Antibody Fv variants against molybdopterin synthase sulfur carrier subunit

The target is the molybdopterin synthase sulfur carrier subunit from Hypocreomycetidae: MSATAASTGQCTVLYFAAASSYTGRESETFPAPVPLAQLLAAVERRHPGIRARVLDSCLVTVNLDYVDVPQPGIDDAGVVIQAADEVAIIPPVSSG

The starting Fv, numbered sequentially along its heavy (H:) and light (L:) chains, is: VH: EVTLKESGPALVKPTQTLTLTCTFSGFSLTDEDIEVGWIRQPPGKALEWLANIAYDDKEAYNPSLKNRLTISKDTSKNQVVLTMTNMDPVDTATYYCARDNDFAFDVWGQGTMVTVSS VL: DIQMTQSPSSLSASVGDRVTITCLASEDIYYLLAWYQQKPGKAPKLLIYAASVLQSGVPSRFSGSGSGTDYTLTISSLQPEDFATYYCQQNWSDIRTFGGGTKVEIK

The two are predicted to dock like this:
């Protein structure tokens, strides 16, 4: 019998507008809990270049509430994203 | 309940090709954001990553071994296969497969010992 | 490749001691670092992911911290069952790399 472990939960990242175009997706799931900074690093890992092209100009919500987006090396890790949370990446209408 | 199990030969002769199969249950490689990887460990030595294959067919290989490695999947059988060519006694190791969830290898198989000897 | 330098390579400590293991990355890995425990003859077991998040079922005496290139695993009060080898691993790059391991021996 192999050893087993279960993931305790996942959160969902929702991509809007330019974020959806850049990723080619409307959403993705990630393990939770995880601090927002680590979650955004995982998003960047999956979608190289997304920070400079999209995330730096985006608003972020967690369960429809706006949150501060941590800057790497300047801010702490930000809010902790819990299992079943929805994290929306909302770029400006005219992302350029 | 997520499980992975490695299978393949325990003994391989030098220059032969090793083929290892990882059979898993409790998840599918069609599940978004999931990968399966292979890691080896020579007796008494550190862990060494070999290769990953992702739900979207993305493959990644250890650059020092990439000419010798091929990873593939059969999602209908819940299997991932690693092929390593031109085996040498220094490749003697325990070979593990593990699920990668973007942050870590969160579930590991028990490992299979492969000895490369004449 | 991102090189992971883990220190010390081995240590001996008594039950109840605070143990600290460090892992240095050759470039920024943005918190995408995991810690594993491996006991002789067993597969590695995930302890911590994303630098600081404790895997479910792992005792709270384990903690992870760090940022940038410098990361630390701490065992706040060493127990006899913590005899093991510990590995760090970065998951920022598609090319995953492990540290060289730290063997923890109980006096």
């Amino acid at each position: 019998m192999s050893a087993t472990a279960a993931s305790t939960g996942q959160c969902t990242v929702l991509y809007f507008a330019a974020a959806s175009s850049y990723t080619g997706r409307e959403s993705e799931t990630f393990p939770a809990p995880v601090p927002l900074a680590q979650l955004l690093a995982a998003v960047e890992r999956r979608h190289p270049g997304i920070r400079a092209r999209v995330l730096d100009s985006c608003l972020v919500t967690v369960n429809l509430d706006y949150v501060d987006v941590p800057q790497p090396g300047i801010d702490d890790a930000g809010v902790v994203i819990q299992a079943a949370d929805e994290v929306a990446i909302i770029p400006p209408v005219s992302s350029g | 309940e997520v499980t992975l199990k490695e299978s393949g030969p325990a003994l391989v002769k030098p220059t032969q090709t090793l083929t290892l199969t990882c059979t898993f249950s409790g998840f599918s490689l069609t599940d978004e954001d999931i990968e399966v990887g292979w890691i080896r460990q020579p007796p008494g030595k550190a862990l060494e990553w070999l290769a990953n294959i992702a739900y979207d067919d993305k493959e990644a290989y250890n650059p020092s071994l990439k000419n010798r490695l091929t990873i593939s999947k059969d999602t209908s059988k819940n299997q991932v296969v690693l092929t390593m060519t031109n085996m040498d006694p220094v490749d003697t190791a325990t070979y593990y497969c593990a699920r990668d969830n973007d942050f870590a290898f969160d579930v590991w198989g028990q490992g299979t010992m492969v000895t490369v000897s004449s | 490749d991102i090189q992971m330098t883990q220190s010390p390579s081995s240590l001996s400590a008594s039950v109840g001691d605070r143990v600290t293991i460090t892992c240095l990355a050759s470039e920024d890995i943005y918190y995408l670092l995991a810690w594993y425990q491996q006991k002789p003859g067993k597969a590695p077991k995930l302890l911590i992911y994303a630098a600081s998040v404790l895997q479910s079922g792992v005792p709270s005496r384990f903690s992870g911290s760090g940022s940038g290139t410098d990361y630390t695993l701490t065992i706040s009060s060493l127990q006899p069952e913590d005899f093991a080898t510990y590995y760090c691993q970065q998951n920022w790059s598609d090319i995953r790399t492990f540290g060289g391991g730290t063997k923890v021996e109980i006096k």

All structures and binding effects described here are computed predictions rather than measurements.

The first mutant swaps H:phenylalanine 103 to serine and L:alanine 50 to glycine, and ranks far lower than the start. H:Phe103 rests against the target's Pro31, Val34 and Ala42 (target residues carry no prefix), while L:Ala50 touches Gln38 and hydrogen-bonds to it through the backbone. Both swaps remove nonpolar surface, which may explain why no reliable binding mode emerges.

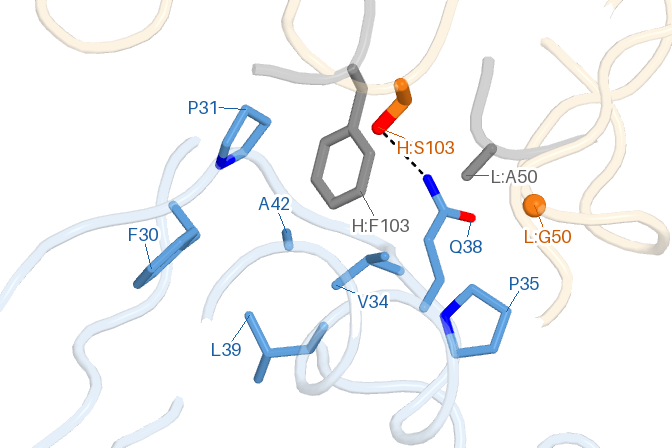
H:Phe103 to serine and L:Ala50 to glycine near Pro31, Val34 and Gln38, with old side chains gray, new ones orange and target residues blue. The close-ups each come from a single predicted structure, whose polar contacts are dashed; the text goes by what most predictions agree on, which may be fewer bonds.

Swapping H:valine 107 to phenylalanine, L:valine 53 to tyrosine and L:tryptophan 92 to tyrosine is strongly disfavored by the calculation. In the parent sequence, meaning the best so far, L:Val53 meets Pro35, L:Trp92 lies against Glu44 and Arg45, and H:Val107 has no stable contact. The mutant cannot be placed confidently, leaving the cause unresolved.

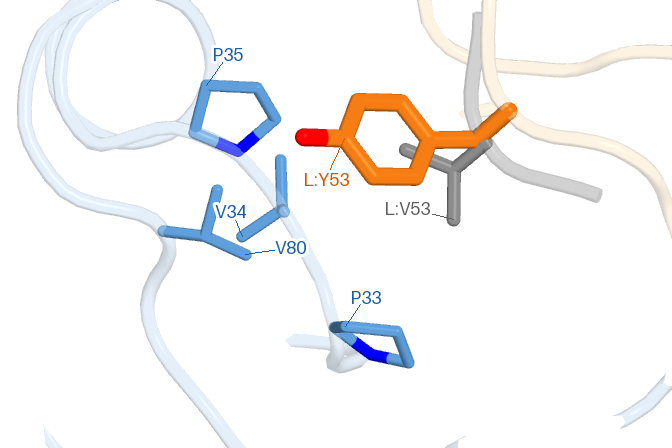
L:Val53 to tyrosine near Pro33, Val34 and Pro35.

Alone, L:tryptophan 92 to tyrosine ranks worse. The tyrosine makes a backbone hydrogen bond to Arg45 but loses the packing against Glu44 and Arg45. The broader indole ring probably covers the carbon stems of these charged side chains better.

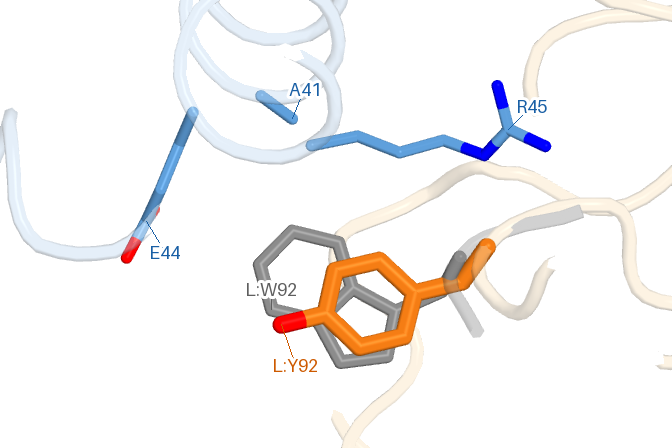
L:Trp92 to tyrosine near Ala41, Glu44 and Arg45.

Changing H:arginine 99 to histidine, L:serine 52 to threonine and L:aspartate 94 to histidine is predicted to be beneficial, and this mutant becomes the parent sequence. L:His94 replaces a salt bridge to Arg45 with packing and a hydrogen bond to that residue's backbone. L:Thr52 grazes Pro35 as well as Gln38, and neither residue at H:99 steadily touches the target. Elsewhere, H:Glu32 loses its salt bridge to Arg25, and H:Asp33 its hydrogen bond to Thr29. No single swap can be credited.

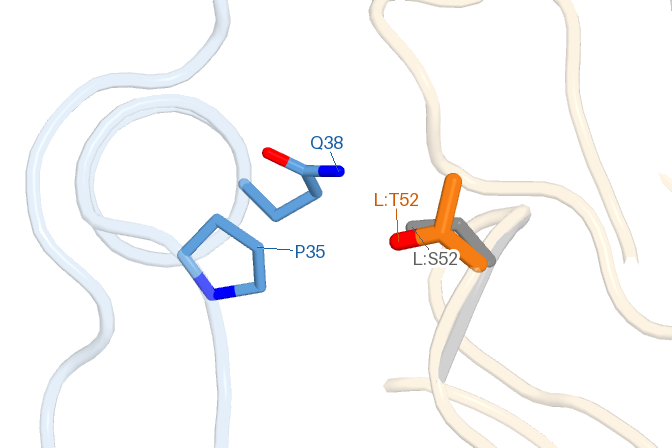
L:Ser52 to threonine near Pro35 and Gln38.

Returning L:histidine 94 to aspartate is predicted to be neutral, so the histidine stays. The salt bridge to Arg45 comes back in place of the packing and hydrogen bond. These two ways of holding the arginine seem comparable, suggesting that the preceding gain owes more to the other swaps.

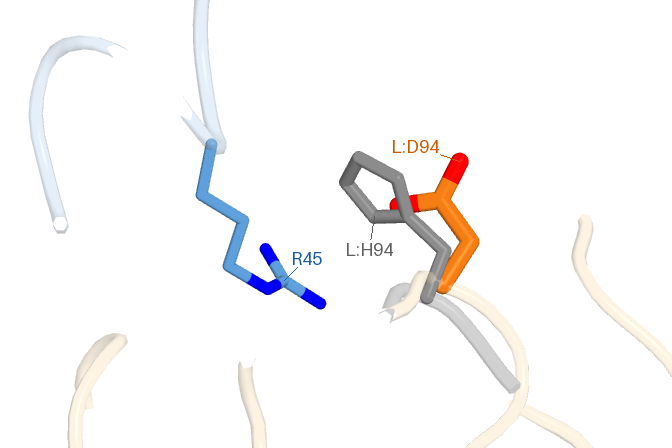
L:His94 to aspartate beside Arg45.

A mutant combining H:phenylalanine 103 to tyrosine, L:tyrosine 49 to aspartate and L:valine 53 to leucine is less likely to bind, by the model. H:Tyr103 gains a hydrogen bond to the Pro31 backbone but leaves Gln38, and L:Leu53 trades Pro33 for Val34. The Fv shifts, with H:Tyr55 meeting Arg46. The framework hydrogen bond from L:Tyr49 to the Pro33 backbone disappears, plausibly because aspartate is too short, and may be part of the cost.

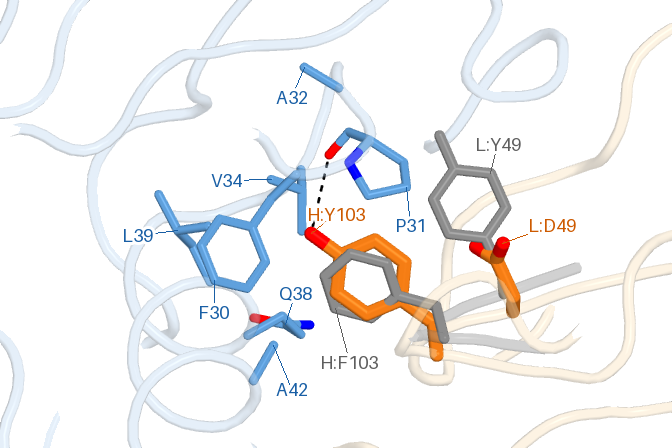
H:Phe103 to tyrosine and L:Tyr49 to aspartate near Pro31, Val34 and Ala42.

Together, H:glutamate 32 to alanine, H:phenylalanine 103 to glutamate and L:serine 93 to tryptophan rank far worse, and no dependable complex is predicted. Beforehand, H:Glu32 has no steady contact and L:Ser93 only brushes Arg45. Putting a charge against the largely nonpolar patch under H:Phe103 is a likely cause, though the added bulk at L:93 could contribute.

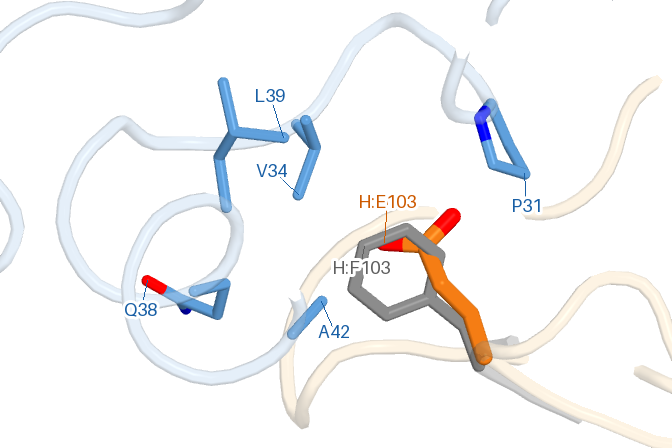
H:Phe103 to glutamate, overlaid on the parent's pose, near Pro31, Val34 and Ala42.

The calculation strongly disfavors swapping L:tyrosine 49 to isoleucine, L:tryptophan 92 to histidine and L:histidine 94 to aspartate. L:Ile49 loses the hydrogen bond to Pro33, the smaller L:His92 scarcely reaches Arg45, and the Fv moves. L:Asp94 restores its salt bridge to Arg45 and is neutral alone, which points to the other two swaps.

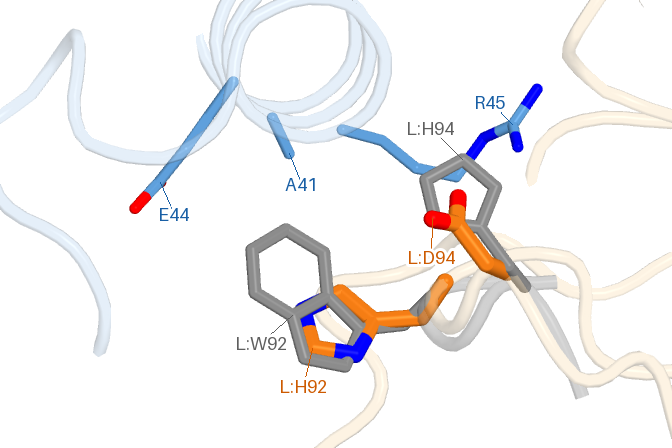
L:Trp92 to histidine and L:His94 to aspartate near Ala41, Glu44 and Arg45.

With H:phenylalanine 103 to isoleucine and L:alanine 50 to glutamine, the Fv is much less likely to bind, by the model. Both original residues touch Gln38, and the mutant's placement is too uncertain to assign contacts. Isoleucine, branched close to the backbone, may fit the ring's site poorly, or glutamine may crowd a space suited to a methyl group.

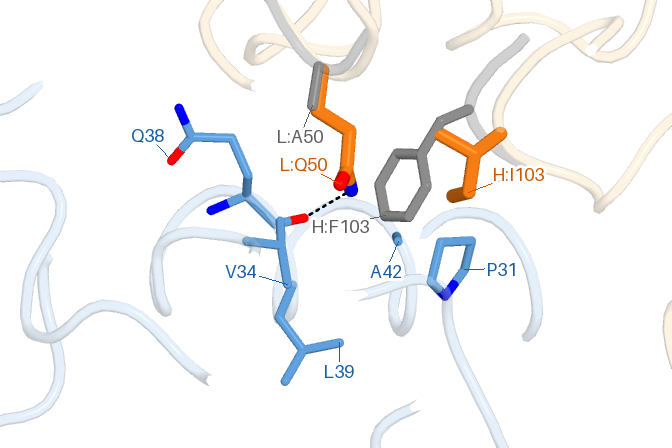
H:Phe103 to isoleucine and L:Ala50 to glutamine near Pro31, Val34 and Gln38.

Swapping H:aspartate 33 to lysine and L:tyrosine 31 to histidine leaves the ranking about level, and neither is kept. H:Asp33 has no steady partner here, while the lysine approaches the similarly charged Arg25. L:His31 retains contact with Gln38 but gives up Ala37. Neither original side chain appears essential.

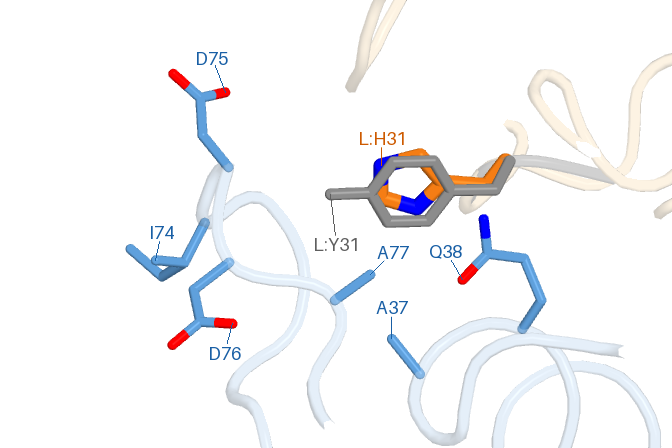
L:Tyr31 to histidine near Ala37, Gln38 and Asp75.

The mutant with L:valine 53 to phenylalanine, L:glutamine 55 to tyrosine and L:serine 93 to glutamine ranks much lower. L:Phe53 adds Val80 to the contacts with Pro33 and Pro35, L:Tyr55 skims Thr8 instead of Ala6, and L:93 still only grazes Arg45. The added bulk may be what displaces the Fv: H:Asp102 gains a backbone hydrogen bond to Arg45, but L:Trp92 loses its own, and L:Tyr31 leaves Ala37.

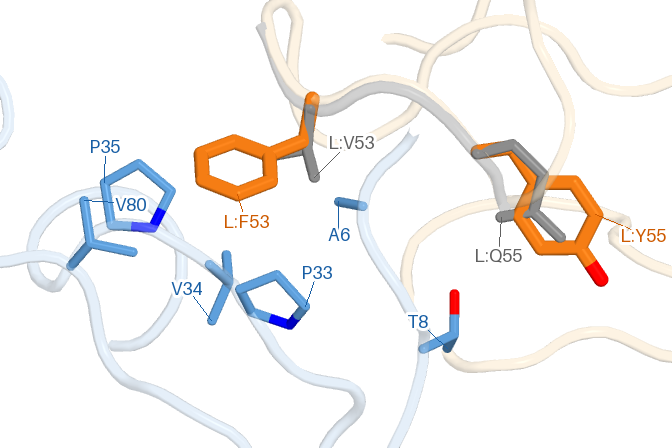
L:Val53 to phenylalanine and L:Gln55 to tyrosine near Thr8, Pro33, Pro35 and Val80.

The single swap of H:aspartate 100 to glycine is favored by the calculation and enters the parent sequence. Neither residue steadily contacts the target, so the effect is presumably indirect, perhaps through greater freedom in the CDR-H3 loop. The Fv repositions, taking L:Val53 off Pro33 and bringing H:Glu32 into a salt bridge with Arg25, although also against the negatively charged Glu28.

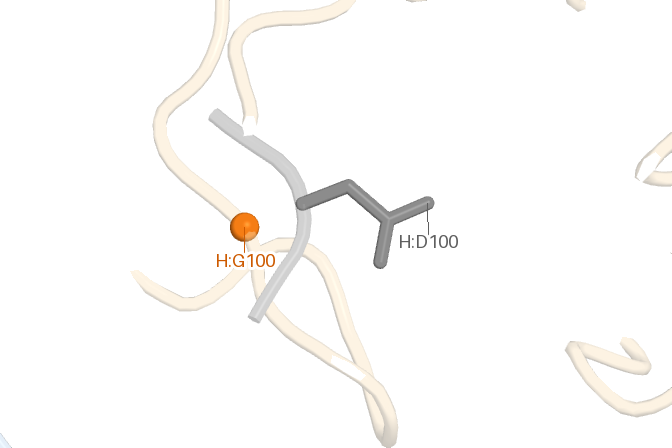
H:Asp100 to glycine, with no target residue near enough to show.

Changing H:aspartate 33 to glycine and L:tyrosine 31 to glycine ranks higher, and both swaps carry forward. H:33 gives up a hydrogen bond to Gln10 and contact with Pro31, and L:31 its packing against Ala37 and Gln38. The glycines merely brush Arg46 and Gln38, respectively. Removing side chains may let neighbors settle closer: H:Asp102 now meets Phe30, L:Leu32 meets Gln38, and the L:Tyr30 backbone replaces that of L:Ala50 in bonding to Gln38. Salt bridges from H:Glu32 to Arg46 and from H:Asp102 to Arg45 are lost.

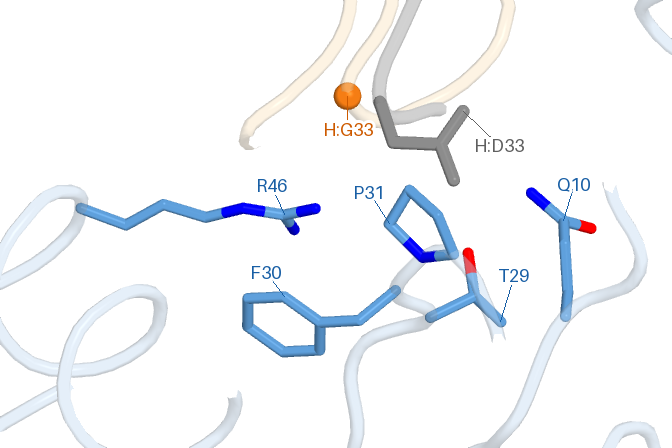
H:Asp33 to glycine near Gln10, Pro31 and Arg46.

Pairing H:tyrosine 55 to tryptophan with H:phenylalanine 103 to leucine is predicted to be neutral, and the parent sequence stands. H:Trp55 leans on Arg46, which the tyrosine hardly reaches, while H:Leu103 keeps Pro31 and Val34 but loses Gln38 and Ala42. Both swaps may be tolerated, or their effects may cancel.

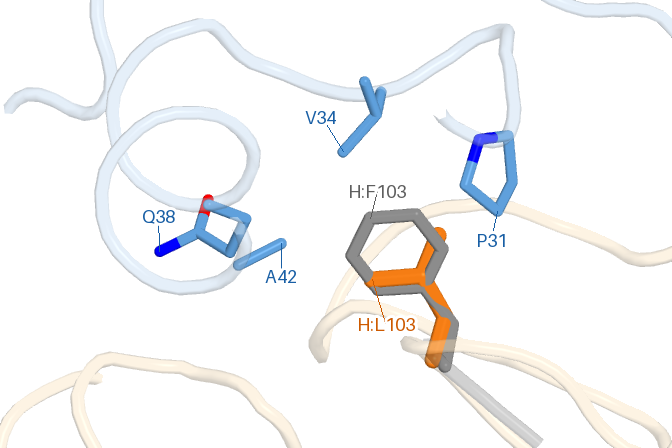
H:Phe103 to leucine near Pro31, Val34, Gln38 and Ala42.

Swapping H:glutamate 32 to leucine ranks about equally and is not retained. Leucine keeps the contact with Glu28 but forfeits the Arg25 salt bridge and the hydrogen bonds to Thr29. Relief of charge repulsion from Glu28 may offset those losses.

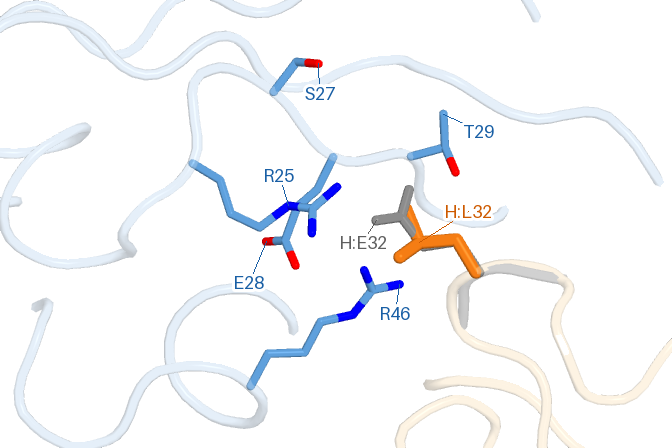
H:Glu32 to leucine near Arg25, Glu28 and Thr29.

A mutant with H:phenylalanine 103 to tryptophan and L:leucine 32 to isoleucine is about as likely to bind, by the model, so the parent sequence is unchanged. Both positions keep their packing partners, and H:Trp103 adds a hydrogen bond to the Pro31 backbone. Elsewhere, L:Tyr30 reaches Pro72 and H:Glu35 loses its salt bridge to Arg45. The patch apparently has room for a larger ring.

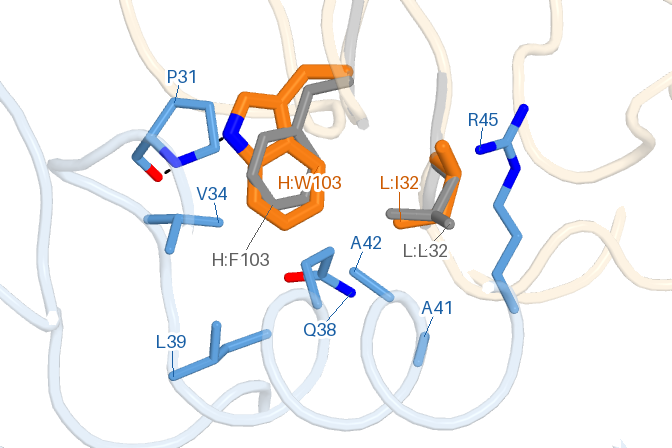
H:Phe103 to tryptophan and L:Leu32 to isoleucine near Pro31, Gln38, Ala41 and Ala42.

The best design overall carries H:Gly33, H:His99, H:Gly100, L:Gly31, L:Thr52 and L:His94, and ranks far higher than the start, with a confidently predicted interface: VH: EVTLKESGPALVKPTQTLTLTCTFSGFSLTDEGIEVGWIRQPPGKALEWLANIAYDDKEAYNPSLKNRLTISKDTSKNQVVLTMTNMDPVDTATYYCAHGNDFAFDVWGQGTMVTVSS VL: DIQMTQSPSSLSASVGDRVTITCLASEDIYGLLAWYQQKPGKAPKLLIYAATVLQSGVPSRFSGSGSGTDYTLTISSLQPEDFATYYCQQNWSHIRTFGGGTKVEIK

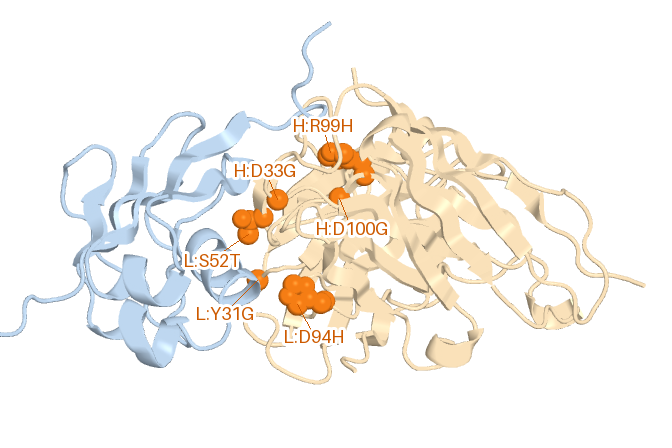
The whole final complex, with the target pale blue, the binder pale orange and side chains that differ from the start as orange spheres.

Against this target, the predictions favor a large nonpolar side chain at H:103 covering Pro31, Val34, Gln38 and Ala42. Phenylalanine serves, and tryptophan and leucine are tolerated in the combinations tried. They also favor tryptophan at L:92 across Glu44 and Arg45, with either histidine or aspartate at L:94 engaging Arg45. In the best model, H:Glu35 and H:Asp102 pair with Arg45 and Arg46, though neither is varied. Glycine is favored at H:100, and jointly at H:33 and L:31, while H:32 need not be charged.

Evidence from combined swaps, which is less certain, supports keeping L:Tyr49 to reach the Pro33 backbone, alanine at L:50 beside Gln38, and a compact valine at L:53 against Pro35. The predictions argue against smaller rings at L:92 and, more tentatively, against serine, glutamate, isoleucine or tyrosine at H:103 and extra bulk at L:53 or L:93.